Q: A tryptophan sits on a strand at this site, among helices and loops. What is the target, and what faces it?

A: A bacterial DUF3052 domain-containing protein, faced by a nanobody. All structures and binding effects here are computed predictions, not experimental findings.

Target: MVGYSGTPLPKKLGIKPGHRVLLIDAPGTLAGDGVLGDHADDGAAEPYDVILLFCPDQAALHAGFPPAAARLAGNGGLWVCWPKKSSGVPTDLTENPIRDYGLARKLVDNKVCAVDATWSGLRFVYRLADR

Starting nanobody: QVKLQESGGGLVQPGGSLRLSCASSVPISSFSTMGWYRQAPGKQRELVAGILTKHYAGYADSVKGRFTISRDDAKNTVFLQMNSLTTEDTAVYYCNAALGTRGGVDRYWGQGTQVTVSS

A model of the two together, with the target as the first chain:
Amino acid sequence: MVGYSGTPLPKKLGIKPGHRVLLIDAPGTLAGDGVLGDHADDGAAEPYDVILLFCPDQAALHAGFPPAAARLAGNGGLWVCWPKKSSGVPTDLTENPIRDYGLARKLVDNKVCAVDATWSGLRFVYRLADR
Amino acid sequence: QVKLQESGGGLVQPGGSLRLSCASSVPISSFSTMGWYRQAPGKQRELVAGILTKHYAGYADSVKGRFTISRDDAKNTVFLQMNSLTTEDTAVYYCNAALGTRGGVDRYWGQGTQVTVSS
Repeated sequence: MVGYSGTPLPKKLGIKPGHRVLLIDAPGTLAGDGVLGDHADDGAAEPYDVILLFCPDQAALHAGFPPAAARLAGNGGLWVCWPKKSSGVPTDLTENPIRDYGLARKLVDNKVCAVDATWSGLRFVYRLADR
Repeated sequence: QVKLQESGGGLVQPGGSLRLSCASSVPISSFSTMGWYRQAPGKQRELVAGILTKHYAGYADSVKGRFTISRDDAKNTVFLQMNSLTTEDTAVYYCNAALGTRGGVDRYWGQGTQVTVSS
């Protein structure tokens, strides 16, 4: 797991004790026995404090973002994750169009980080007035 | 090898309907995402609709309310129901799938099916 800041990944993502965390289409290296698997909830209860939505492409972003945002706690963070350019994984997603997508749907971005060697993440939150 | 085959394209009058199908050579339950994209002459390929599960679908703004994406895992097929078609919907429509791997993702494209909306 690549963490340039030295901070453990769950902490970089804002995962705190007692948080409800949802992983949507997470890669096997992160879910299950991976570093995020012990933090993830079974999806039975809402709202979630942290959601990670793994989007290989525009289809995943458009299909996954609205239901994920609807399940997010008012003070929670929704991470949209997409393949890094440096990973060599083909994608039609880049950071700025993802930012524009979330802004058009009334969320705002407030943090970017590397999730691992393949995935970048952009954190969206509800605007203060909408909480 | 993963192969995707589109069908259902053709010529239709404005206001008409078409249903596109995308058959997969492997179970579609293995894909993280499937979707439809389109490319009109002289334009870049653009998203039309995406689907993660039977319950999670999303649409480009230009087709929202007119098009419906659905999937039938038993038939290994994804569908695009297109209603209230206009000449602006004329394009080659491509099926796409994303397959999650241990450390990454592979994407697959069909050959495309032509949809022409003309009076």

Numbering is sequential along each chain, with no antibody scheme.

Q: Does the nanobody bind better with arginine in place of Thr33 and valine in place of Met34, both in CDR1, plus glycine in place of CDR3's Arg102?

A: No, it is predicted to be far worse, with no reliable pose. Thr33 packs against the target's Ala59 and Ala60, Met34 grazes Ala59, and Arg102 rests on Thr29. Arginine may crowd those alanines, but no swap is isolated.

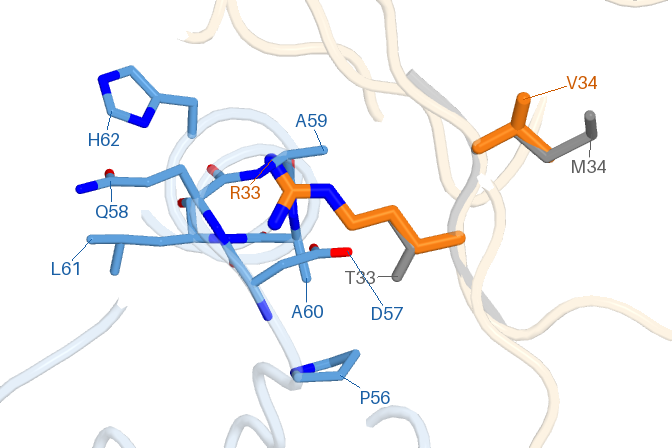
Arginine for Thr33 and valine for Met34, overlaid on the earlier pose near target Ala59 and Ala60, with old side chains gray, new ones orange and target residues blue. The close-ups each come from a single predicted structure, whose polar contacts are dashed; the text follows the consensus of the predictions, so the two can differ.

Q: Would valine in place of CDR2's Leu52, leucine in place of Arg102 and proline in place of CDR3's Val105 make binding worse or better?

A: Far worse, by prediction, with no dependable placement. Leu52 covers the target's Ala60 and Ala63, and Val105 meets Pro56 and Val89. Shortening one and stiffening the backbone at the other could loosen both patches.

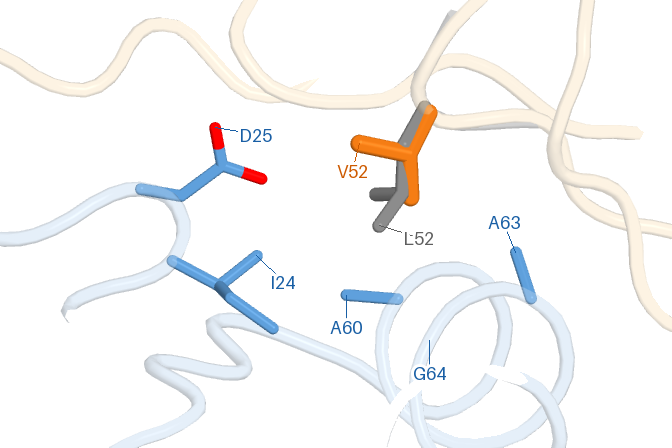
Valine for Leu52, overlaid on the earlier pose near target Ala60 and Ala63.

Q: Where does a design stand with arginine in place of both CDR2's Tyr56 and CDR3's Asn96, plus glutamate in place of CDR3's Gly103?

A: Far behind in predicted binding. Tyr56 packs on the target's Pro67 and hydrogen-bonds to Arg71; arginine keeps the packing but brings like charges together. Arg96 gains a salt bridge to target Asp57 while the binder's Arg107 loses its own. Glu103 gives up glycine's backbone hydrogen bond to Thr118, though neighboring residues gain bonds.

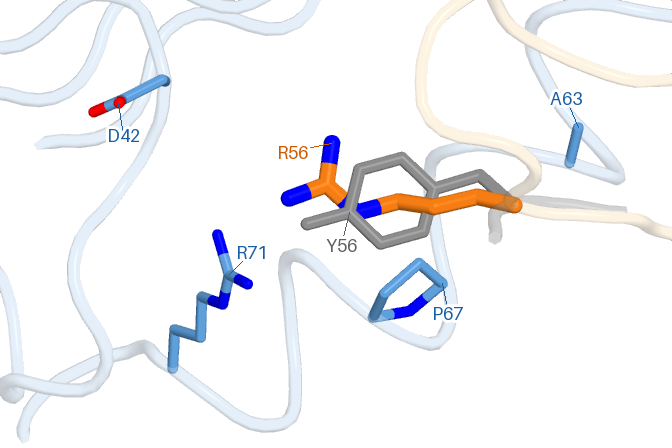
Arginine for Tyr56, beside target Pro67 and Arg71.

Q: Does asparagine in place of CDR3's Arg107 damage binding?

A: It does; predicted binding suffers greatly and the pose becomes uncertain. Arg107 forms salt bridges with the target's Asp57 and Asp92. Short, neutral asparagine probably lacks the reach or charge for this acidic patch.

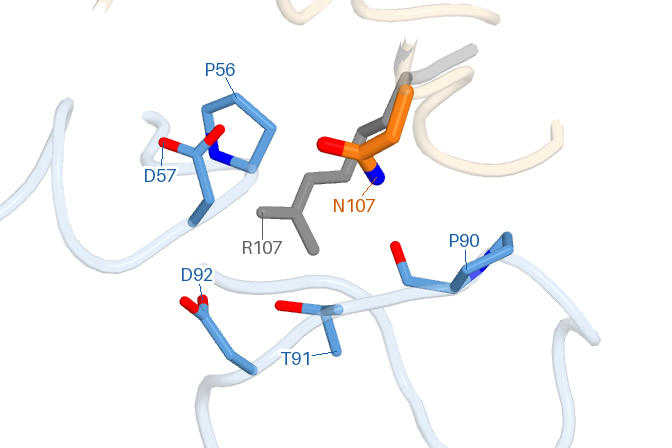
Asparagine for Arg107, overlaid on the earlier pose near target Asp57 and Asp92.

Q: Say we put alanine in place of CDR1's Ser32. Gain, loss or no real change?

A: A large predicted loss, leaving no trustworthy pose. Ser32 lies against the target's Asp25. Only a hydroxyl goes, suggesting that polarity matters here, though that modest contact hardly explains so large a drop.

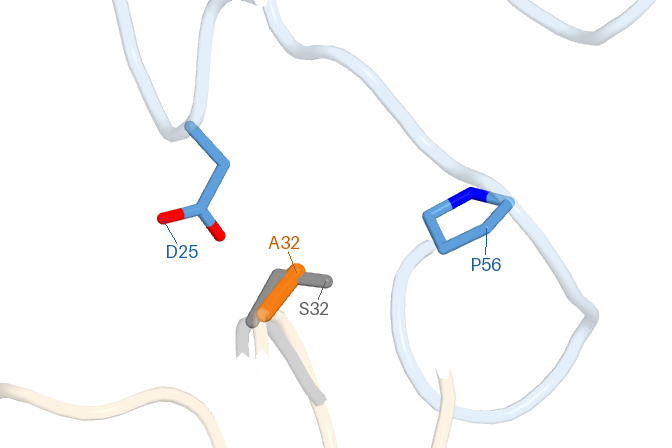
Alanine for Ser32, overlaid on the earlier pose near target Asp25.

Q: Is tyrosine in place of CDR2's Ile51 neutral?

A: No, it is modelled as highly detrimental, without a settled pose. Ile51 only brushes the target's Ala63, so contacts don't explain this. A ring might disturb the nanobody's own packing.

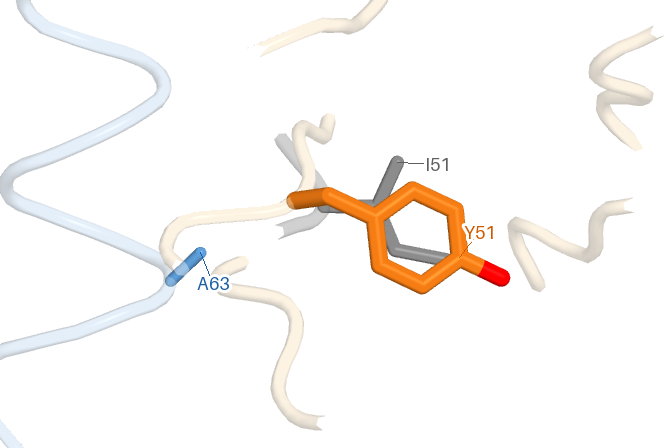
Tyrosine for Ile51, overlaid on the earlier pose near target Ala63.

Q: Does binding improve with alanine in place of CDR2's Gly50, lysine in place of Tyr56 and arginine in place of Gly103?

A: No, it is predicted to be far worse, and placement is unreliable. Gly50 skims the target's Ala59 and Ala63, perhaps with little room to spare. Lysine would put positive charge near Arg71, and Gly103's bond to Thr118 may depend on a flexible backbone.

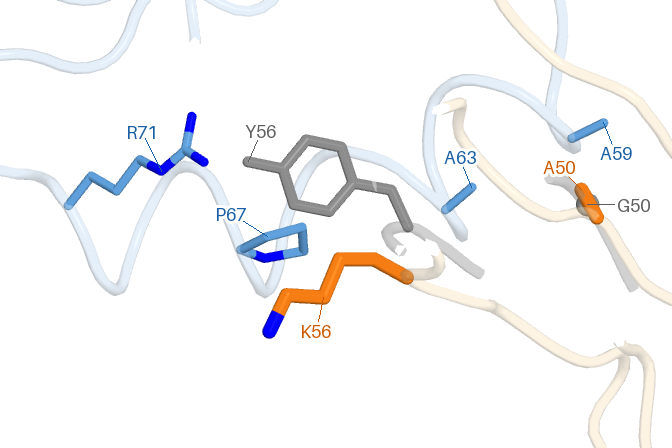
Lysine for Tyr56 and alanine for Gly50, with target Ala59, Ala63, Pro67 and Arg71.

Q: Would glutamine in place of Leu52, aspartate in place of Asn96 and alanine in place of CDR3's Gly104 hurt or help?

A: They are expected to hurt badly. Gln52 hydrogen-bonds to the target's Asp25 and keeps Ala63, but leaves Ala60. Asp96 turns a faint contact with Asp57 into likely repulsion, and Ala104 loses glycine's light touch on Thr118. The starting nanobody remains the working design.

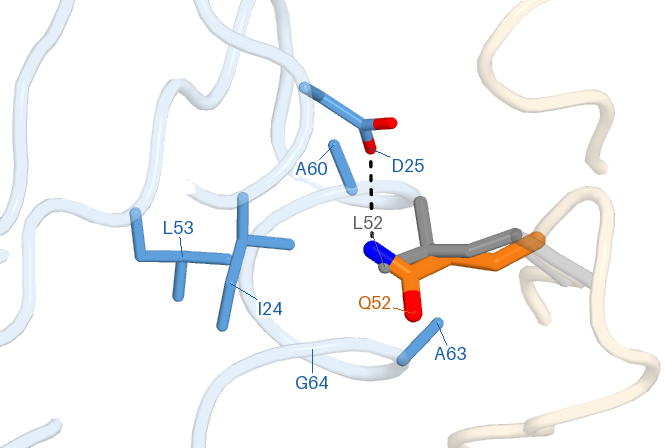
Glutamine for Leu52, with target Asp25, Ala60 and Ala63.

Q: Where do asparagine in place of CDR3's Ala98 and lysine in place of Arg107 leave us?

A: Ahead in predicted binding, so both swaps enter the working design. Asn98 keeps alanine's packing on the target's Pro56 and adds a hydrogen bond to Asp57. Lys107 retains the Asp57 salt bridge, drops the one to Asp92 and packs on Pro90. The binder's Arg102 gains backbone bonds with Gly28 and Thr29, while two CDR2 contacts slip. Neither swap can take sole credit.

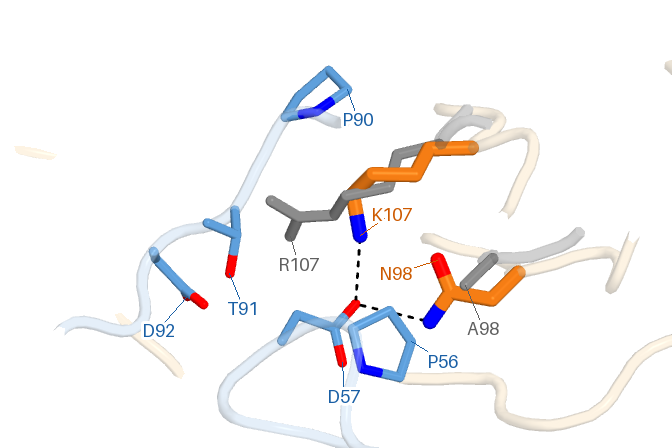
Lysine for Arg107 and asparagine for Ala98, with target Pro56, Asp57, Pro90 and Asp92.

Q: Do histidine in place of Ile51, threonine in place of CDR2's Gly58 and glycine in place of Arg102 damage binding?

A: They do, severely, in a prediction that finds no firm pose. Ile51 and Gly58 only graze the target helix around Ala63. Arg102 now packs on Gly28 and Thr29 and forms a salt bridge with Asp33, which glycine cannot do.

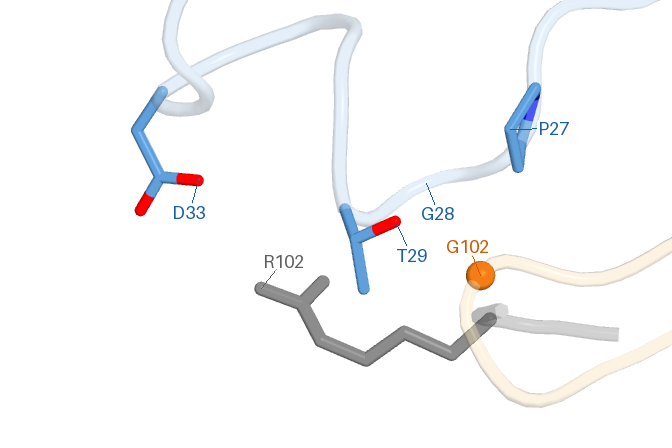
Glycine for Arg102, overlaid on the earlier pose near target Gly28, Thr29 and Asp33.

Q: Say we put lysine in place of Gly50 and valine in place of CDR3's Thr101. Gain or loss?

A: A large computed loss, with the pose unresolved. Thr101 lightly touches the target's Pro27 and Gly28. Lysine may not fit where glycine faces Ala59 and Ala63, but such faint contacts settle little.

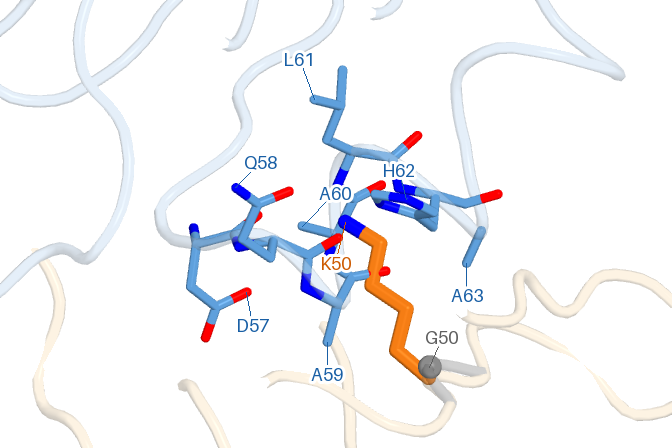
Lysine for Gly50, overlaid on the earlier pose near target Ala59 and Ala63.

Q: Is isoleucine in place of CDR3's Gly100 neutral?

A: No, it is predicted to be beneficial and joins the working design. Glycine makes no lasting contact, whereas isoleucine packs against the target's Asp25, Pro27, Pro56 and Trp119. Filling this largely nonpolar patch apparently outweighs losing Arg102's backbone-to-backbone bonds. The binder's framework Tyr37 also gains a hydrogen bond to Asp57.

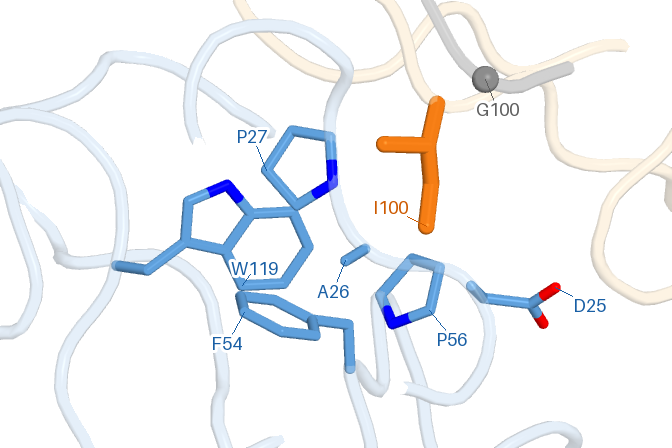
Isoleucine for Gly100, with target Asp25, Pro27, Pro56 and Trp119.

Q: Does it bind better with phenylalanine in place of CDR2's Tyr59?

A: No, predicted binding is about the same, so tyrosine stays. Either ring just brushes the target's His62, and the hydroxyl seems to contribute little.

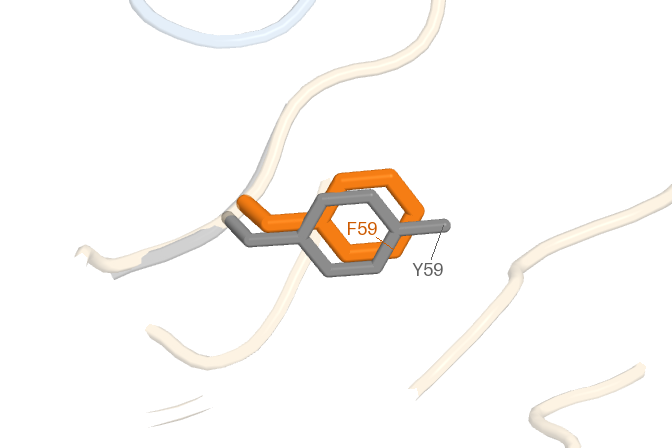
Phenylalanine for Tyr59, with no target residue close enough to draw.

Q: Would asparagine in place of CDR1's Gly35, glycine in place of Leu52 and aspartate in place of Gly58 be worse or better?

A: Far worse as modelled, with no convincing pose. Leu52's packing on the target's Ala63 would vanish, while side chains appear where glycines skirt Ala59, His62 and Ala63. Either could unsettle the fit against this helix.

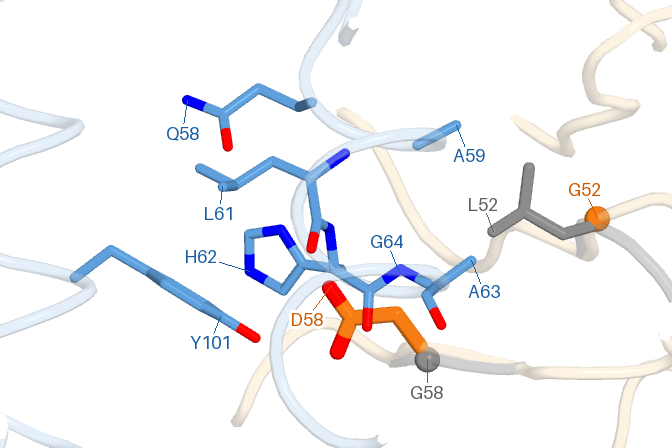
Glycine for Leu52 and aspartate for Gly58, overlaid on the earlier pose near target His62 and Ala63.

Q: Where does a design stand with asparagine in place of Ser32, valine in place of Thr33 and tryptophan in place of Tyr56?

A: Ahead by prediction, and all three carry forward. Asn32 adds a hydrogen bond to serine's contact with the target's Asp25. Val33 keeps Ala59 and Ala60 and reaches Pro56. Trp56 lacks tyrosine's hydroxyl for bonding to Arg71, but its broader ring packs on Ile24, Pro67 and Arg71. The binder's Lys107 trades its Asp57 salt bridge for a hydrogen bond to Pro90's backbone. The gain belongs to the swaps jointly.

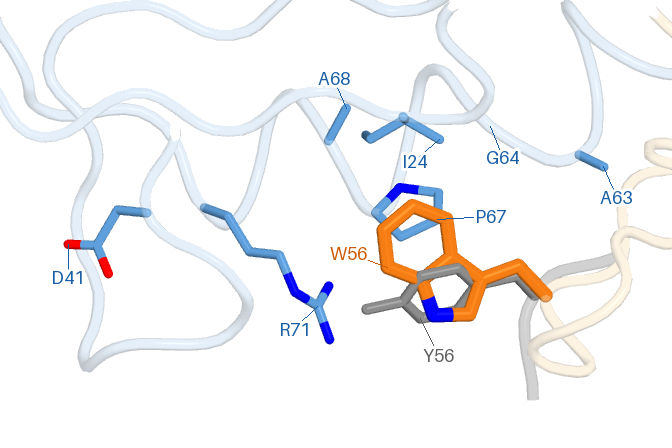
Tryptophan for Tyr56, with target Ile24, Pro67 and Arg71.

Q: Which design is best overall?

A: That last one, with a confidently modelled interface and far better predicted binding than the start.

Final nanobody: QVKLQESGGGLVQPGGSLRLSCASSVPISSFNVMGWYRQAPGKQRELVAGILTKHWAGYADSVKGRFTISRDDAKNTVFLQMNSLTTEDTAVYYCNANLITRGGVDKYWGQGTQVTVSS

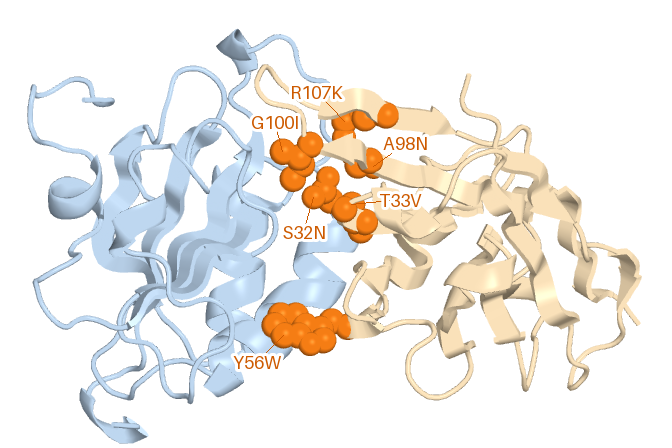
The final complex, target pale blue and binder pale orange, with side chains that differ from the start as orange spheres.

Q: What does this target want from a binder?

A: The predictions favor nonpolar packing bordered by hydrogen bonds. The binder's Ile100 and Val105 cover the target's Pro56 and Trp119. Val33, Leu52 and framework Leu47 lie along the helix from Gln58 to Ala63, and Trp56 spreads over Pro67. Polar Asn32 meets target Asp25, Asn98 and Tyr37 meet Asp57, and framework Asp61 pairs with Arg105. Long, positive side chains suit binder positions 102 and 107.

They disfavor alanine at binder position 32, tyrosine at 51 and asparagine at 107. Less certainly, since these swaps come only in groups, they argue against positive charge facing target Arg71, negative charge beside Asp57, shrinking Leu52 or Arg102, and enlarging the glycines that face the helix.